# Nanobody substitutions against a Proteus DUF4235 domain-containing protein

Target, a DUF4235 domain-containing protein from Proteus: MSLCRWVAQASGALVVLASAYCAQKAVDEALQQRPELSDDSRQTARLGAAFTCAVIVGSVVDKSIQALFKP

Starting binder, a 123-residue nanobody (VHH): QVQLVESGGGLAKPGGSLRLSCVATGTFFISLLMGWYRQAPGKDRELVAEIASNGGTNYADSVKGRFTISRDDAKNAVYLQMSDLKSEDTAVYYCNILTFNVYGGPAAVYLYWGQGTRVTVSS

Structure prediction before any mutation:
């Protein structure tokens, strides 16, 4: 694995994590007007958003890296 | 854009059953959290039941053992099976769905409310 490919993969992982964090913040903002929701429900929604976002963004990042480094 | 269609409300006798349905229509979204709330005349809106995308459920103490929430992700639908209905269950029931838009980027999270469906339990 070349150094450039390794750097691209590490950078992609950081993008996935940042995107998942943003999704969690978006859930918190959307639910800020509804304080009657339980803490368990809020956390489950945050984790669901983060997981879903990570899968989607991770797939895009993986395809992008493959396109950049194809033989 | 997501639109909610509620159905299944109406009049029931004590001890009876009703099944509420709420279907979210639209494209390119998933439902993160689905739930039912109710508001009786002169009272605050309260949580009845909710179900998360992992299948985890939470019920108000007043309905535990009598109501069951479920979801059908293929139809983007949430259901509330109400059994052993009591007069105190009389209220307007609202479905509530938190969505994530698949193509809207990481901040595309939206909360939708139904228009409400009335449930009346009386002898």

The site spans two helical stretches of the target, roughly S19 to Q33 and D40 to V57, and the loop between them. The helices offer many small or hydrophobic side chains, while charged and polar ones cluster around the loop.

All structures and outcomes here are computed, and none comes from an experiment. Residues are numbered sequentially along each chain, not by an antibody scheme. Every substitution is in the binder and is judged against the running best. At first that is the starting nanobody, which the model cannot place reliably on the target.

## Step 1. E50R/L98G/P106W

This combination underperforms the starting design in silico. It reverses a charge in CDR2, while CDR3 loses a leucine side chain and trades a proline for tryptophan. Neither design docks reliably, so contacts cannot explain the decline.

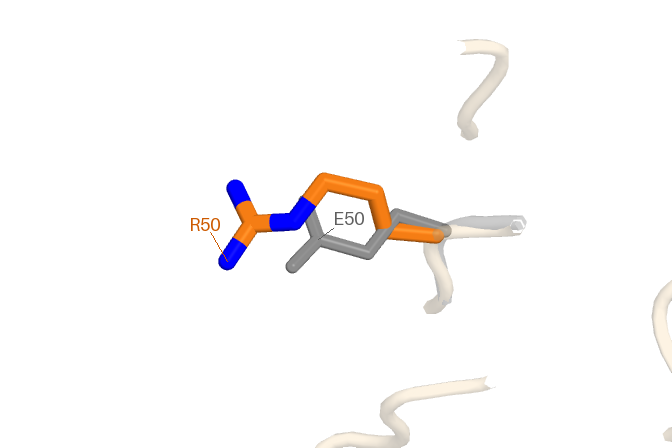
E50R, with the old binder laid onto the new pose and no target residue near enough to draw; close-ups show old side chains in gray, new ones in orange and target residues in blue. Throughout, dashed lines are the polar contacts of just the one model drawn; some don't hold up in repeat predictions, and the text doesn't count them.

## Step 2. L33E/E50R/P106L

The variant is inferior by the score. An acid replaces a CDR1 leucine, arginine returns at 50, and CDR3 loses the backbone constraint of P106. Its placement stays uncertain, and the cost cannot be assigned to any one change.

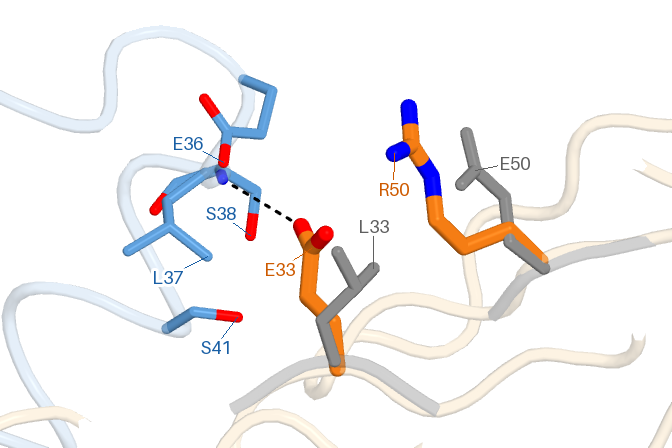
L33E and E50R near target E36, L37, S38 and S41, with the old binder laid onto the new pose.

## Step 3. I30L/E50Q/V109E

Together these substitutions are expected to reduce affinity. They reshape a hydrophobic CDR1 side chain, neutralize E50 in CDR2 and add an acid to CDR3. No dependable interface emerges to show why.

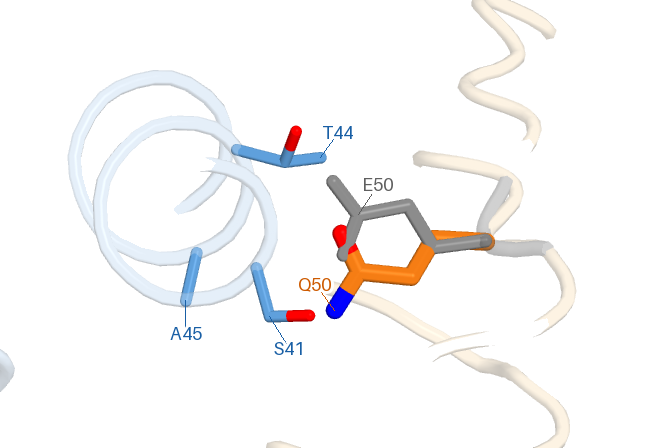
E50Q near target S41, T44 and A45, with the old binder laid onto the new pose.

## Step 4. L33I

L33I is about level with the starting design by the score. Moving the branch of this CDR1 side chain closer to the backbone preserves its size and hydrophobicity. The pose remains unsettled, and the running best stays as it is.

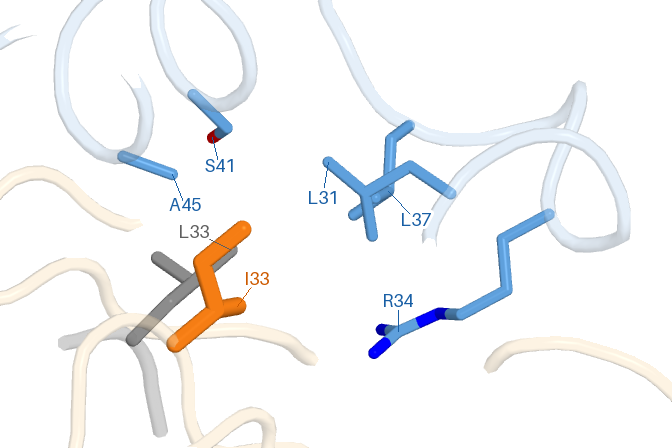
L33I with target L31, R34, L37, S41 and A45.

## Step 5. E50H/F100W/P106L

In silico, this trio underperforms. Histidine replaces the CDR2 acid, while CDR3 gains a larger aromatic ring and loses a proline. With no trustworthy pose, the cause is open. The variants that change E50 have all fallen short so far, but none changes it alone.

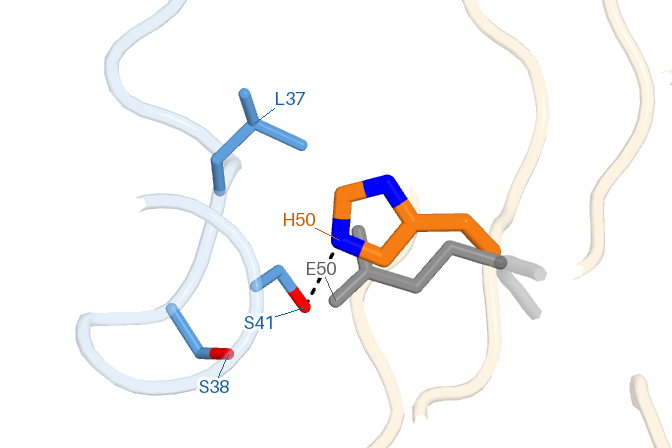
E50H with target L37, S38 and S41.

## Step 6. L98F

L98F is expected to reduce affinity. The CDR3 position stays hydrophobic but becomes larger and more rigid. Extra bulk may be unwelcome here, though there are no reliable contacts to confirm it.

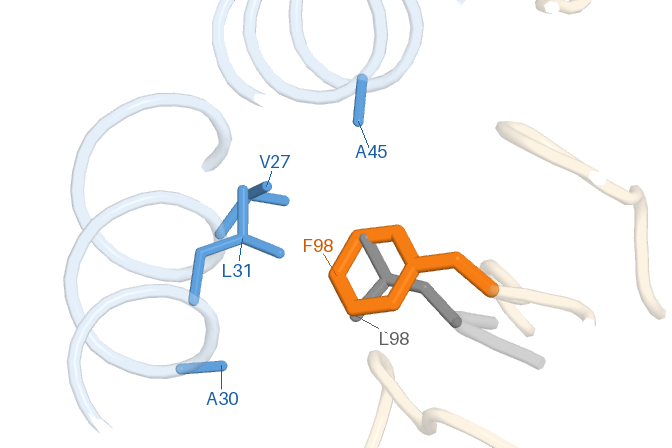
L98F with target V27, A30, L31 and A45.

## Step 7. I30Y/L33T/N54I

By the score, the result is inferior. CDR1 gains hydroxyl groups at 30 and 33, and CDR2 swaps an amide for a hydrophobic branch. The binder still has no settled orientation from which to read a reason.

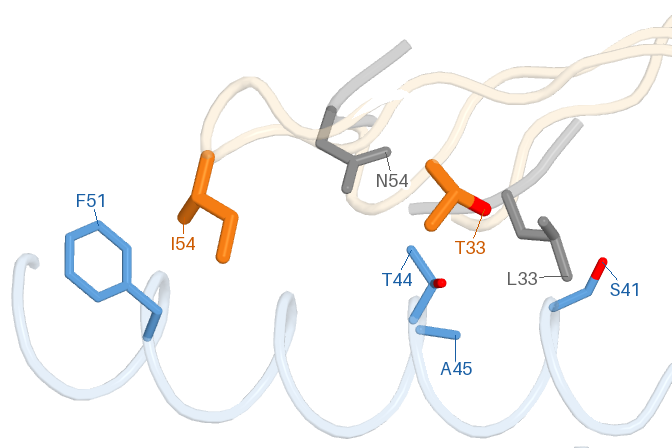
L33T and N54I with target S41, T44, A45 and F51.

## Step 8. L33F

Phenylalanine at 33 underperforms in silico. Since isoleucine is neutral in the same background, this CDR1 position may suit an aliphatic side chain better than a ring. The pose is too uncertain to test that inference, and the starting design remains the running best.

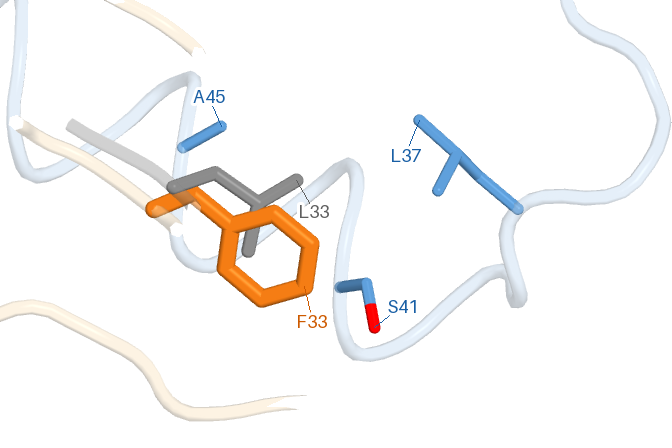
L33F with target L37, S41 and A45.

## Step 9. A52N/V109A

This pair is expected to enhance affinity and becomes the running best. For the first time, the binder takes up a well-defined pose. N52 in CDR2 rests against target T44, and A109 in CDR3 lies against target A26 and V27.

An amide suits the polar surroundings of a threonine, and a short alanine may let CDR3 approach the helix more closely. Either substitution, or both, could account for the gain.

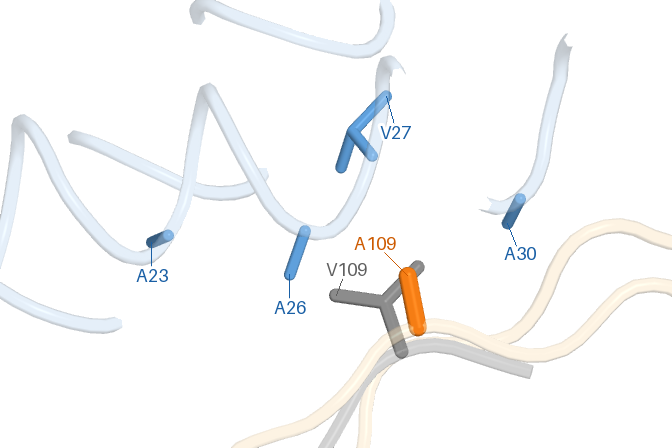
V109A with target A23, A26, V27 and A30.

## Step 10. N96D/L98W/F100Y

These CDR3 changes are far inferior by the score, and the defined pose is lost. In the running best, binder N96 hydrogen-bonds to target R34, L98 meets target L31, and F100 nestles among target A23, A49, T52 and C53.

Tryptophan may crowd position 98, consistent with step 6, and a tyrosine hydroxyl may fit poorly in the largely nonpolar patch around F100. Aspartate could in principle pair with R34, but its own effect is hidden by the other changes.

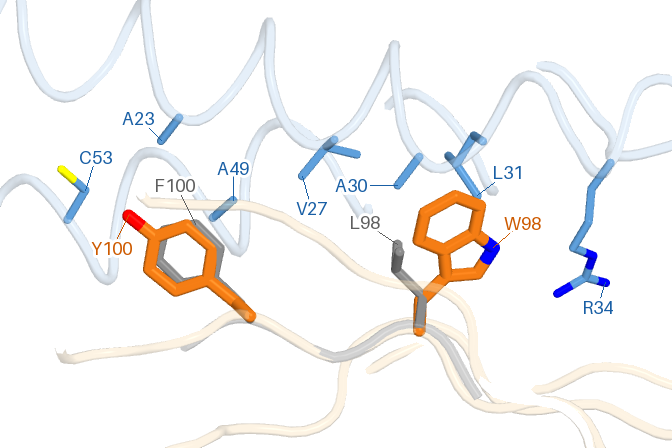
F100Y and L98W with target A23, V27, A30, L31, R34, A49 and C53, the variant laid onto the earlier design's pose.

## Step 11. L111W

L111W outperforms the running best by a wide margin in silico and is carried forward. The CDR3 leucine contacts only target R34. Tryptophan spreads across target A30, Q33, R34 and L37 and hydrogen-bonds to the backbone of A30. Its broad ring and NH donor plausibly suit this spot where helix turns into loop.

Elsewhere, binder L32, N54 and W113 gain contacts with target V27, T44 and R34, respectively. Binder F100 leaves target T52, Y103 leaves target I56, and E50 loses its salt bridge to target R34, so that ion pair appears dispensable.

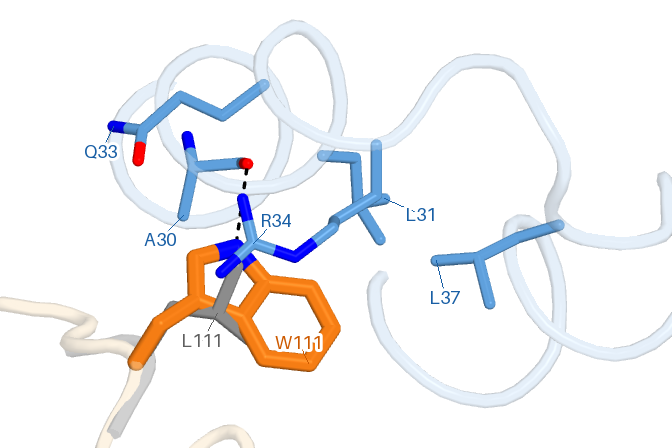
L111W with target A30, L31, Q33, R34 and L37.

## Step 12. L33F/L98P/A108Q

A large reduction in affinity is expected from this set, which no longer docks convincingly. Beforehand, binder L33 sits against target L37 and S41, L98 grazes target V27, A30, L31 and A45, and A108 brushes target A26.

L33F is already unfavorable alone in step 8, and proline at 98 removes a backbone NH and could distort the base of CDR3. Both are plausible causes, though neither is isolated here.

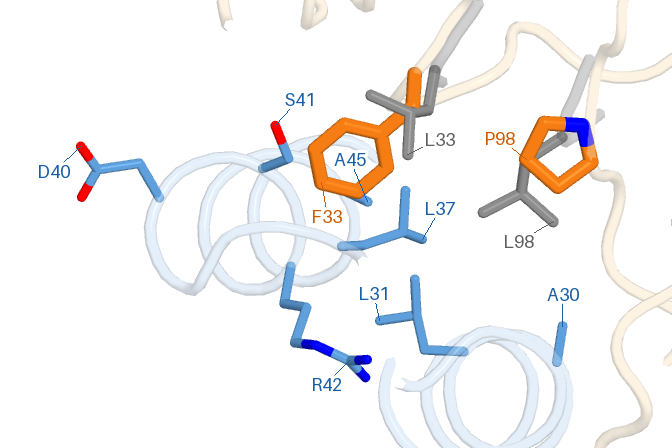
L33F and L98P with target A30, L31, L37, D40, S41, R42 and A45, the variant laid onto the earlier design's pose.

## Step 13. S53I/A107P/A108R

The variant is superior by the score and takes over as the running best. In CDR3, A107 only skims target A26, whereas P107 fits against target C22 and A23. Its ring adds nonpolar surface and may steady the loop.

R108, like the alanine before it, scarcely reaches target A26, and I53 in CDR2 lightly touches target T44 and G48. Binder Y103 regains target I56, while L32 loses target A45 and G48. The contacts make proline an appealing explanation, but the credit belongs to the set.

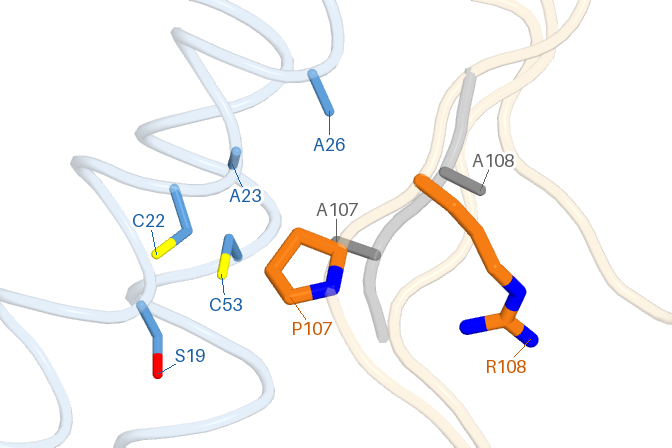
A107P and A108R with target S19, C22, A23, A26 and C53.

## Step 14. I30V/L32H

This CDR1 pair underperforms severely in silico. Shortening I30 loosens its contact with target T52. Binder L32 lies against target V27 and A49, whereas H32 gives up V27 and sits on A45, G48 and A49, hydrogen-bonding to T52 and the backbone of G48 and A49.

The new bonds do not rescue the design. Burying a polar ring against a helix whose backbone is already hydrogen-bonded may cost more than it returns, and the shorter valine may add to the loss.

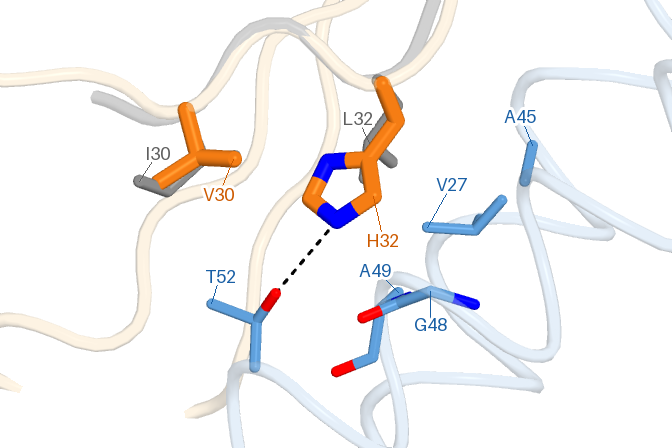
L32H and I30V with target V27, A45, G48, A49 and T52.

## Step 15. V102I

V102I is expected to leave affinity about unchanged and is not kept. The longer CDR3 side chain retains target I56 and also reaches C53, while binder L32 gains target G48 and F100 gains target V27. Valine apparently supplies enough hydrophobic surface already.

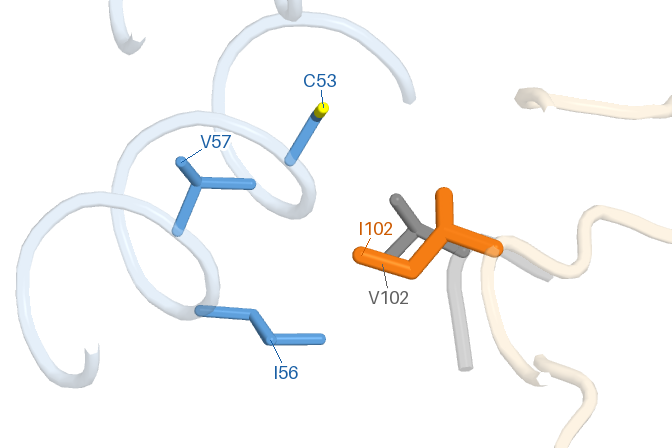
V102I with target C53, I56 and V57.

## Step 16. I53F

By the score, I53F is comparable to the running best, which keeps its isoleucine. The CDR2 ring settles onto target G48, turning a glancing contact into a firmer one. Binder L32 picks up target A45 and G48, and framework Y37 hydrogen-bonds to target R34. These additions bring no clear benefit, suggesting that position 53 tolerates either hydrophobic shape.

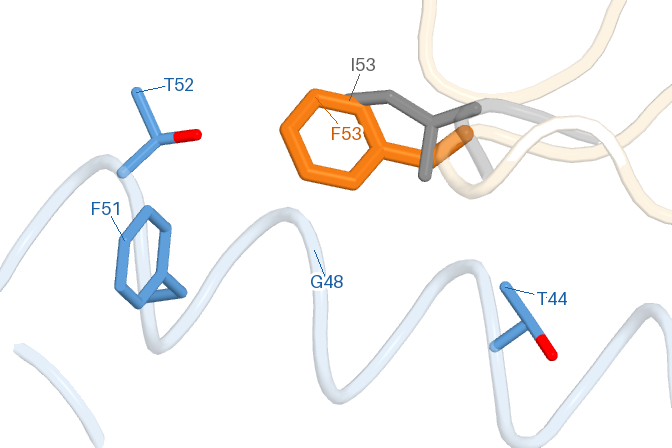
I53F with target T44, G48, F51 and T52.

## Step 17. L32E/P107K

This pair is expected to reduce affinity sharply. K107 keeps the proline's contacts with target C22 and A23, although it lacks the ring's rigidity. E32 leaves target V27 for A45, G48 and A49, with hydrogen bonds to T52 and the backbone of A49. New contacts from binder L98, F100 and A109 do not compensate.

As in step 14, a polar residue at 32 accompanies a steep decline. Burying a charge on this nonpolar surface is a likely cost, but lysine may share the responsibility.

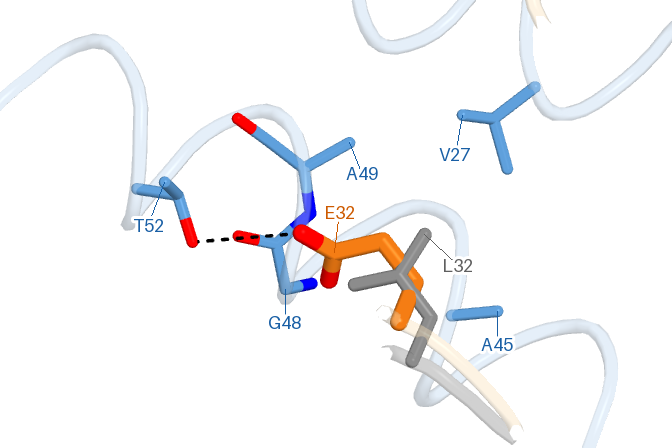
L32E with target V27, A45, G48, A49 and T52.

## Step 18. L33I/E50L/Y103I

The combination outperforms in silico and is carried forward. In CDR1, position 33 shifts from target L37 to A45. In CDR2, E50 gives up a hydrogen bond to target S41, and L50 only brushes target L37 and S41. In CDR3, I103 keeps the tyrosine's contact with target I56. Binder L32 also regains target G48, and N96 re-forms its hydrogen bond to target R34.

Removing an acid from the interface may lower the cost of shedding water, though the earlier variants without E50 show that this is no guarantee. L33I is neutral in step 4, in a different background, so its share is unknown.

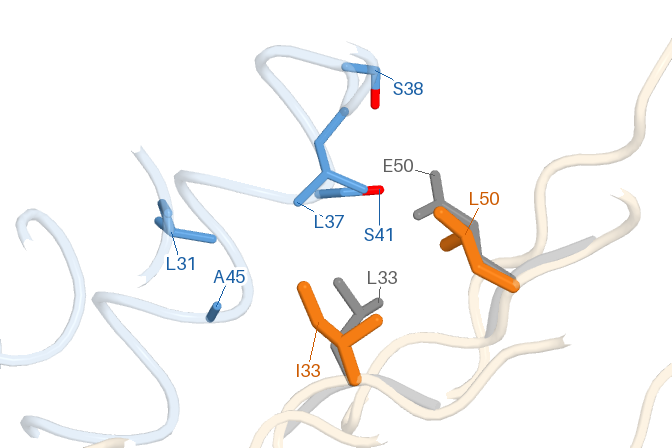
L33I and E50L with target L31, L37, S38, S41 and A45.

## What the predictions favor

The overall best is the step 18 design: QVQLVESGGGLAKPGGSLRLSCVATGTFFISLIMGWYRQAPGKDRELVALININGGTNYADSVKGRFTISRDDAKNAVYLQMSDLKSEDTAVYYCNILTFNVIGGPPRAYWYWGQGTRVTVSS

It carries L33I/E50L/A52N/S53I/Y103I/A107P/A108R/V109A/L111W, has a confidently modelled interface and is far superior to the start by the score.

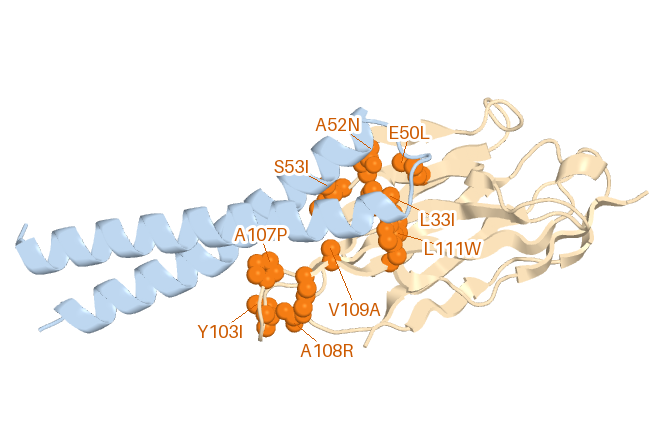
The final complex, with the target in pale blue, the binder in pale orange and side chains that differ from the start as orange spheres.

The predictions favor hydrophobic coverage of both helices. Binder L32 spans target V27, A45, G48 and A49, I33 meets A45, and F100 sits among A23, A49, T52 and C53. Aliphatic residues at binder 102 and 103 cover target I56. Compact P107 lies against target C22 and A23, and A109 against V27.

Near the target's loop, the best-supported choice is tryptophan at 111, which covers target A30, Q33, R34 and L37 and bonds to the A30 backbone. Framework W113 also leans on R34. Neutral polar side chains supply the other hydrogen bonds: binder N96 to target R34, Y37 to E36 and N52 to S41, with N52 and N54 both resting on T44.

The predictions disfavor phenylalanine at binder 33 or 98 and, on evidence from combined substitutions only, polar or charged residues at 32 and other replacements of L98 or F100. Extra bulk at 53 or 102 brings no expected gain, and added hydrogen bonds appear to be a poor trade for hydrophobic packing against these helices.